# Side-chain replacements in a minibinder against Imm1

The target was the immunity protein Imm1: MLVIESWVINDDSPVPVSSEVVLEALRARIDRGQRETWLASSSGRVLAFVTNTERAMVMLLEEEGDPGEHAVDPEAEGSSDGFVLSNEQDDEYPDEDTVPIGEAFRLVEHIVGTGSWPTNARWVGDR

The starting design was a helical minibinder of 86 residues: HLTPRERRANLNLEHAARMALEGLAYYLENIPGDLEAQDRLLEAGASLVRLFSPEVRERFLREMRREDPEVYARLVARIAEQEAAQ

In silico complex, binder last:
Amino acid sequence: MLVIESWVINDDSPVPVSSEVVLEALRARIDRGQRETWLASSSGRVLAFVTNTERAMVMLLEEEGDPGEHAVDPEAEGSSDGFVLSNEQDDEYPDEDTVPIGEAFRLVEHIVGTGSWPTNARWVGDR
Amino acid sequence: HLTPRERRANLNLEHAARMALEGLAYYLENIPGDLEAQDRLLEAGASLVRLFSPEVRERFLREMRREDPEVYARLVARIAEQEAAQ
Repeated sequence: MLVIESWVINDDSPVPVSSEVVLEALRARIDRGQRETWLASSSGRVLAFVTNTERAMVMLLEEEGDPGEHAVDPEAEGSSDGFVLSNEQDDEYPDEDTVPIGEAFRLVEHIVGTGSWPTNARWVGDR
Repeated sequence: HLTPRERRANLNLEHAARMALEGLAYYLENIPGDLEAQDRLLEAGASLVRLFSPEVRERFLREMRREDPEVYARLVARIAEQEAAQ
């Protein structure tokens, strides 16, 4: 089926990434210390991926500045830090507002490939 | 200082503001004659920065002043103009 949306990783390459290669790109960024990654789609949507290497905060926005939706792990308790942003700010998130890194990768891959959260994903709106 | 929800909201607004102001920097360098695009990007960036909490606004402006003093100067002036018009 035709993919109607293409995605570019900001501050990386102007070449769109496919769902097949997006994970390699994220891992390469993490390996070089870039834990905050933003993707922009051809339709103006935005995907944020912020990781502490073990978990990630994943947001899907309908446009720049939108409060958006973020993935949740309702069974997780506690909080984790190490979500170091590009300006070196160290963010902390409740674990329930993040997901394990493997799940985060699957979410990003799916959204890049289809434009939507996976049907079995759990997420909440921030409005 | 900030709740997790406020932190995410600030992250989103900061990103949007940065995209607008990096766009302005691009036009100033590469398409200086397109004053309308410059004005729209500056207006958008200023409007977004005004939505920041005071702590985030101060940090963002400090970073902008270091990174691009010309854009910073225009941004501060436009914010002041917008506030005066309220």

The site on Imm1 had two kinds of surface. Its strands offered the hydrophobic side chains of W38, M57, M59 and L61, while the nearby loops carried acids, including D11, E64, E92, D97 and D126.

The binder met both with its first helix. Its R8 lay against target M57, M59 and H70 and formed salt bridges with D97 and D126. Binder L11 and H15 rested on target W38, while binder R5, R7 and N12 hydrogen-bonded to the backbone of target loops.

All structures and binding changes here were computed, and none was measured in a laboratory. Each mutant was built from, and compared with, the best design so far, called the reference.

## R5K and L51R

The first mutant combined R5K with L51R, and predicted affinity rose sharply. In helix 1, binder R5 had hydrogen-bonded to the backbone of target D126 and R127. Lysine kept the bond to D126 and also settled against that residue. Position 51, in helix 2, had no lasting contact with the target before or after.

Lysine may have fitted this spot better, or the added positive charge at 51 may have suited an acidic target. The two effects could not be separated, and both replacements were carried forward.

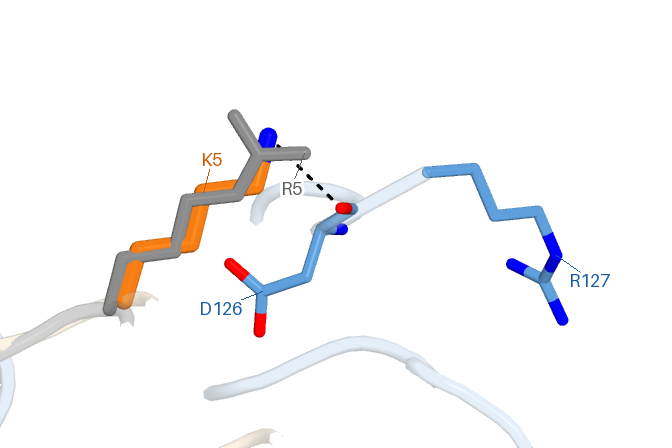
Binder R5K is shown beside target D126 and R127, with the old side chain gray, the new one orange and the target residues blue. Each close-up shows one of several predicted models, with close polar atoms joined by dashes; a bond that most other predictions lack is treated as absent in the text.

## R8T and R59H

With R8T and R59H, computed binding went down steeply. In the reference, binder R8 used both parts of arginine, laying its long chain against the target methionines and pairing its charged tip with the aspartates. Binder R59, in helix 3, hydrogen-bonded to target Q89.

The mutant could not be placed reliably on Imm1, so its contacts were unknown. Threonine has neither the reach nor the charge of arginine, making R8T a plausible cause, although R59H may have contributed.

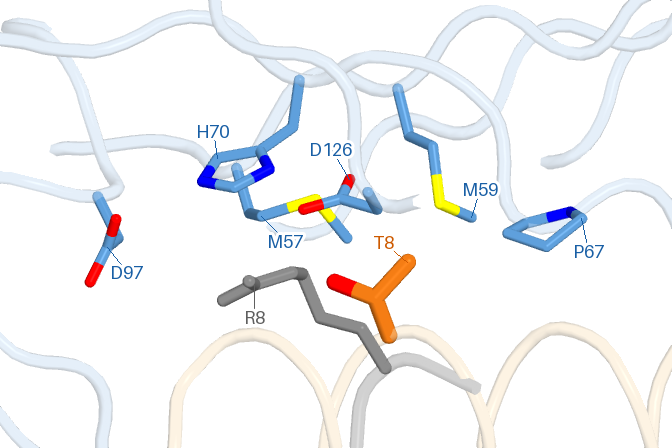
Binder R8T is shown with target M57, M59, H70, D97 and D126.

## N12A and Q82D

Predicted affinity fell far below the reference with N12A and Q82D. Binder N12 had nestled against target M59 and L61 while hydrogen-bonding to the backbone of D66. Binder Q82, in helix 4, had made no regular contact.

No dependable bound arrangement emerged. Alanine cannot form a side-chain hydrogen bond and fills less space, which suggested a loss at position 12, but the extra negative charge at 82 could also have mattered.

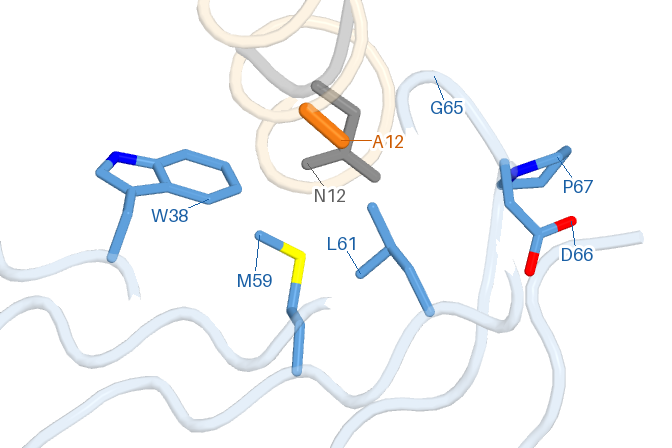
Binder N12A is laid onto the reference pose, near target M59, L61 and D66.

## E22R and R59T

The pair E22R and R59T was expected to reduce affinity greatly. Binder E22, in helix 1, had sat near the like charge of target D11, and arginine turned that encounter into a salt bridge. However, binder T59 lost the hydrogen bond to target Q89 and only grazed N87. Elsewhere, binder E63 lost its bond to target N87, and binder K5 no longer leaned on target D126.

The new salt bridge apparently did not make up for these losses. What E22R would do alone remained open.

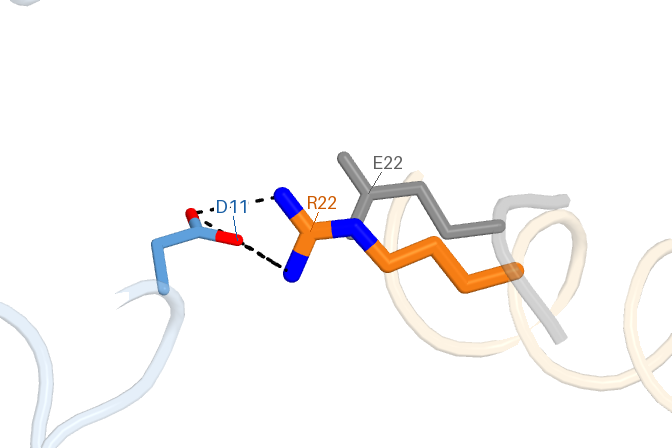
Binder E22R is shown next to target D11.

## R7K and F52M

Computed binding went up when R7K was combined with F52M. Lysine at binder position 7 made the same hydrogen bond to the backbone of target E92 as arginine had, and it preserved the positive charge. Binder position 52, in a loop, had no consistent target contact with either side chain.

The contacts did not explain the gain. This mutant became the reference, now carrying K5, K7, R51 and M52.

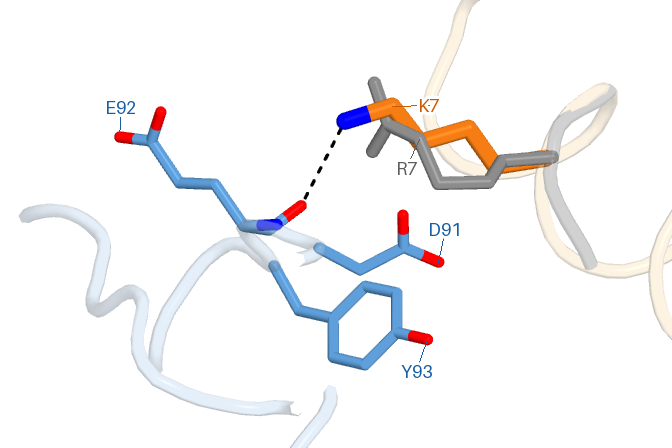
Binder R7K is shown alongside target D91, E92 and Y93.

## K5Y and E63D

Next came K5Y with E63D, and predicted affinity fell heavily. Binder K5 had engaged target D126, while E63, in helix 3, had hydrogen-bonded to target N87. The mutant's position on the target was uncertain. Tyrosine put a bulky, neutral ring where a flexible cation had faced an acid, and aspartate shortened the reach from helix 3. Either could have been costly.

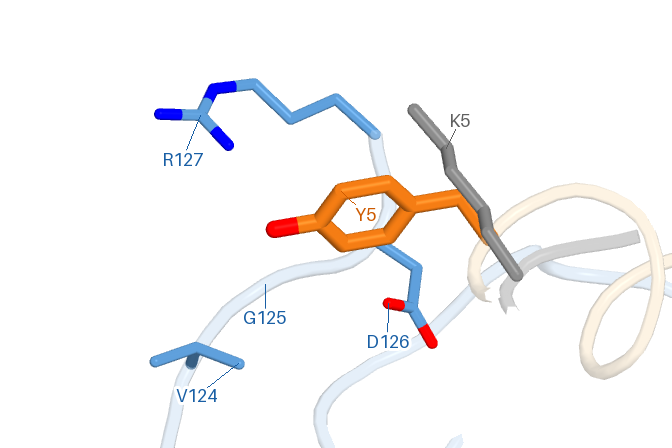
Binder K5Y is overlaid on the reference pose beside target V124, G125, D126 and R127.

## K5E and E14F

The mutant carrying K5E and E14F also showed a large fall in predicted affinity. Its binding geometry was unresolved, leaving only the old contacts to reason from. Glutamate at binder position 5 would bring a negative charge next to target D126, where repulsion seemed likely. Binder E14 had no stable target contact, though phenylalanine there might have affected helix 1 indirectly.

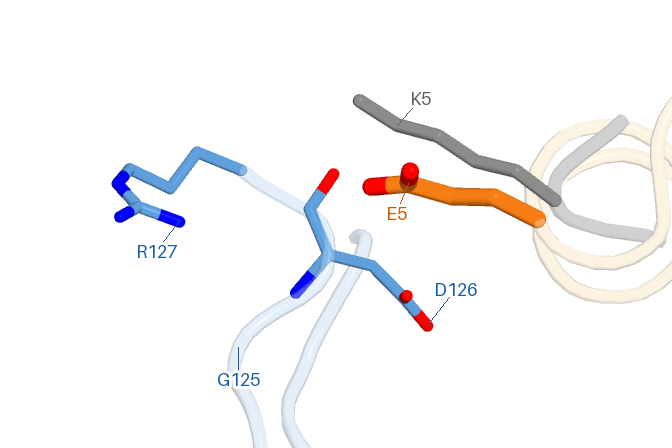
Binder K5E is superimposed on the reference pose near target G125, D126 and R127.

## L11F and N12L

Together, L11F and N12L sent computed binding far down. In the reference, binder L11 rested on target W38, and binder N12 fitted against target M59, L61 and G65 while bonding to the D66 backbone.

The prediction gave no trustworthy placement for the mutant. Phenylalanine may have been too large beside the tryptophan, and leucine could not supply asparagine's hydrogen bond. A hydrophobic patch still makes demands on shape.

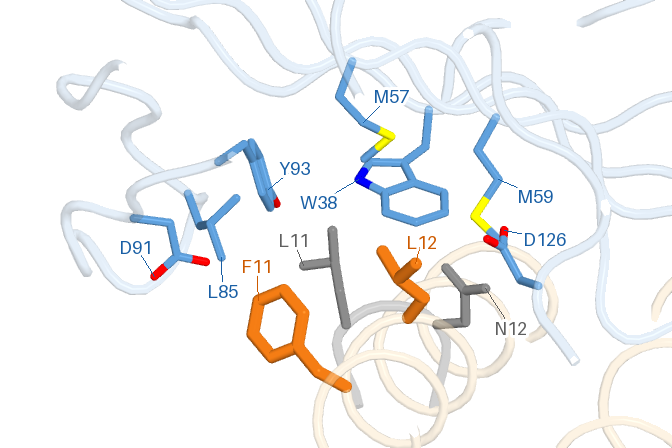
Binder L11F and N12L are shown with target residues including W38, M57, M59 and L85.

## K7E and R40S

A large reduction in affinity was expected from K7E with R40S. Binder K7 had bonded to the backbone of target E92, whereas R40, in helix 2, had no persistent partner on the target. The new contacts could not be assigned with confidence.

A glutamate side chain cannot donate a hydrogen bond as lysine does. Both replacements also made the binder more negative, probably a disadvantage against these acidic loops.

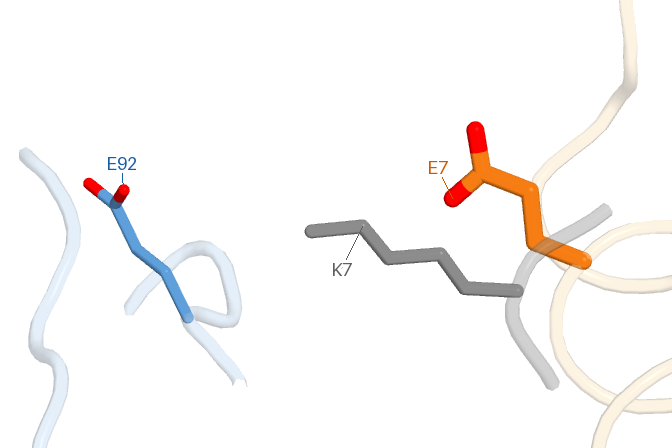
Binder K7E is mapped onto the reference pose next to target E92.

## R8H and N12F

Predicted affinity dropped sharply with R8H and N12F, and no convincing complex was obtained. In this reference, binder R8 hydrogen-bonded to target H70 as well as bridging to D97 and D126. Histidine is shorter and mostly neutral, so it was unlikely to do the same work. Phenylalanine at binder position 12 put a large ring in place of the small amide that had bonded to target D66, and may have compounded the loss.

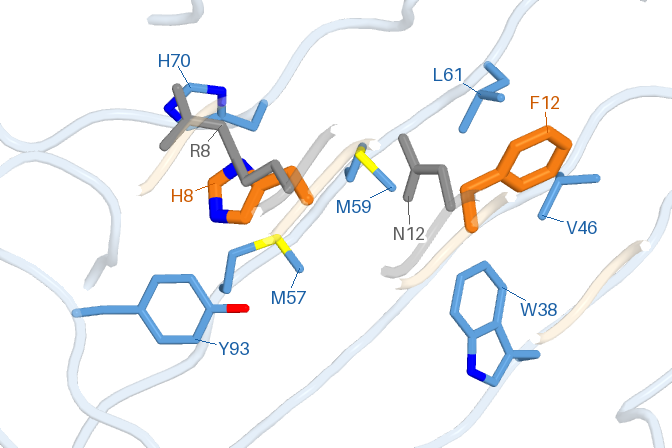
Binder R8H and N12F are shown with target residues including W38, M57, M59, L61 and H70.

## P4T and R51G

With P4T and R51G, computed binding went down. Threonine at binder position 4, near the start of helix 1, lay against target P94 just as proline had. Binder R51 had brushed target G65 in the reference, and glycine gave up that light touch.

Such small contact changes explained little. The loss of positive charge, or glycine's tendency to loosen a helix, might have been responsible, as might the removal of the rigid proline.

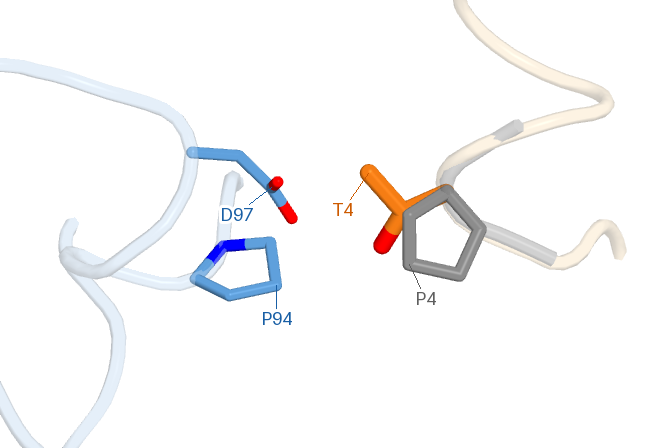
Binder P4T is shown beside target P94 and D97.

## K5L and L11I

The replacements K5L and L11I were expected to reduce affinity severely. Where this mutant would sit was unclear. Leucine at binder position 5 lacked the charged amino group that had suited target D126. Isoleucine at 11 kept leucine's size but branched closer to the backbone, which could have altered the fit against target W38 or weakened the helix.

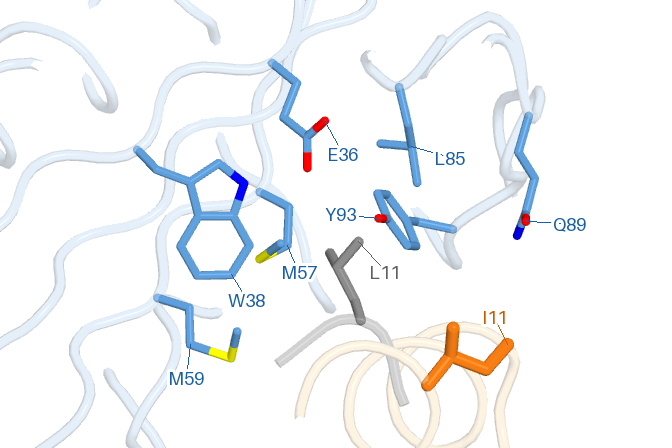
Binder L11I is shown among target residues including W38, L85, Q89 and Y93.

## K7L and R59P

Computed binding went down a long way with K7L and R59P. These replacements removed the side chains that had bonded to the target's E92 backbone and to Q89, and the mutant had no well-defined place on Imm1. Proline also lacks the backbone amide hydrogen that a helix relies on, so it may have distorted helix 3.

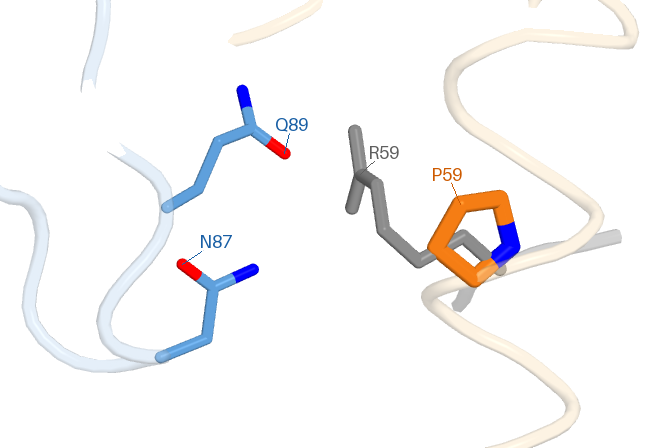
Binder R59P is laid over the reference pose near target N87 and Q89.

## K7R and L13E

For K7R with L13E, predicted affinity fell steeply, and the modelled arrangement was too uncertain to interpret. Arginine at binder position 7 had bonded to target E92 in earlier designs, just as lysine did, so suspicion fell mainly on L13E. Binder L13 had only skimmed target G65, but glutamate there would put a negative charge near an acidic loop and might disturb the binder's own packing.

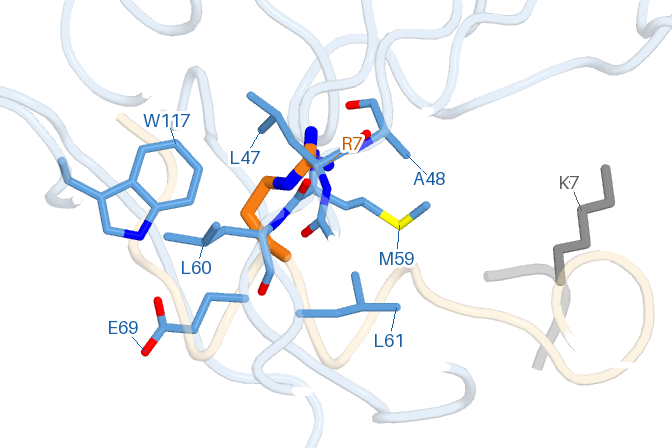
Binder K7R is shown with target residues including V46, M59, L61, E69 and W117.

## L11I and E63R

Pairing L11I with E63R brought computed binding far down. Binder I11 still met target W38 and also touched L85 and Y93, while binder K7 gained contact with Y93. In helix 3, however, the hydrogen bond from binder E63 to target N87 gave way to a glancing contact with S86 and N87.

Broader packing therefore did not ensure a better prediction. The lost bond may have mattered, but L11I had now appeared in two much weaker predictions and could not be cleared.

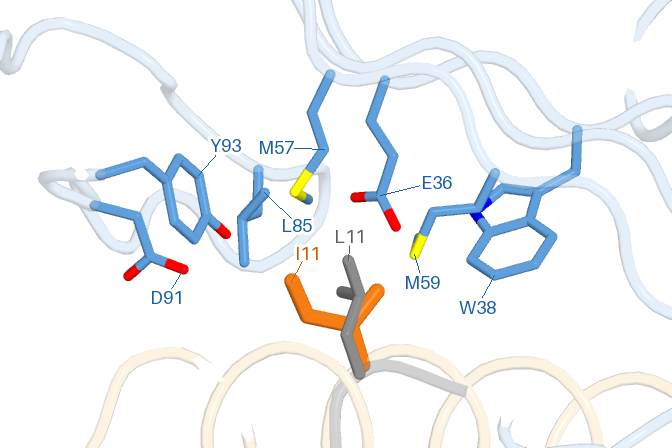
Binder L11I is shown with target residues including W38, L85, D91 and Y93.

## N12V and R59S

Predicted affinity fell with N12V and R59S. Binder V12 preserved the packing against target M59, L61 and G65 but lost the bond to the D66 backbone. Binder S59 no longer held target Q89, and binder E63 lost its bond to N87, although binder K7 gained contact with target Y93.

The fall was smaller than in the other mutants at position 12, perhaps because valine is close to asparagine in size. Their different partner replacements made that comparison tentative.

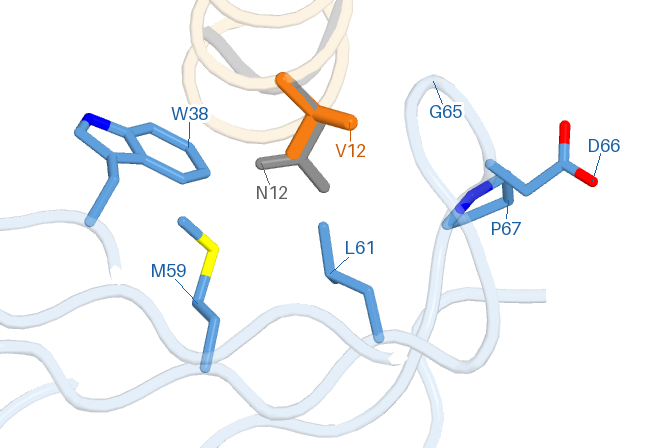
Binder N12V is shown near target M59, L61, G65 and D66.

## R5K, R7K, L51R and F52M together

The best design overall carried these four replacements, and its predicted affinity was far above that of the start. Its sequence was: HLTPKEKRANLNLEHAARMALEGLAYYLENIPGDLEAQDRLLEAGASLVRRMSPEVRERFLREMRREDPEVYARLVARIAEQEAAQ

Its interface was modelled with confidence, with helix 1 supplying most of the contacts and helix 3 adding polar ones.

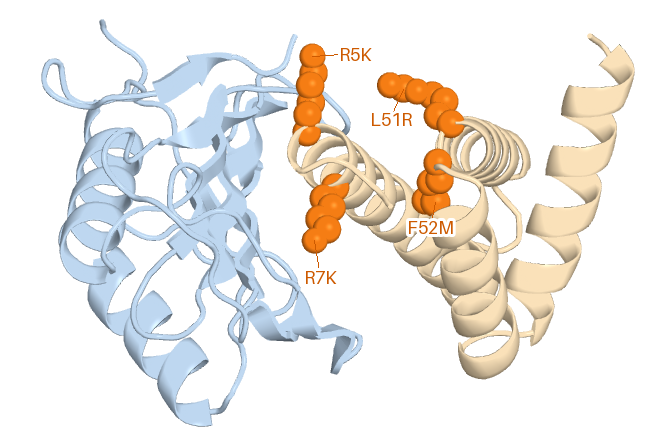
The whole final complex is shown with the target pale blue, the binder pale orange and the side chains that differ from the start as orange spheres.

## What Imm1 asked of a binder

The predictions favored a helix that covered the hydrophobic strands while bonding to the surrounding loops. At its center were a long, positive arginine at binder position 8, reaching target D97 and D126, and a compact asparagine at 12, bonding to the D66 backbone. Binder L11 and H15 covered target W38, though H15 was never varied. Lysines at 5 and 7 served the target's D126 and E92, and binder P4 rested on P94. From helix 3, binder R59 and E63 supplied hydrogen bonds to target Q89 and N87.

The predictions went against mutants that removed or reversed the charge at binder positions 5 and 7, shortened R8, reshaped L11, made position 12 hydrophobic, or replaced R59 or E63. Because replacements always came in pairs, these preferences were inferences. They pointed toward preserving the whole network of polar contacts, since neither a new salt bridge nor extra packing raised predicted affinity when part of that network was lost.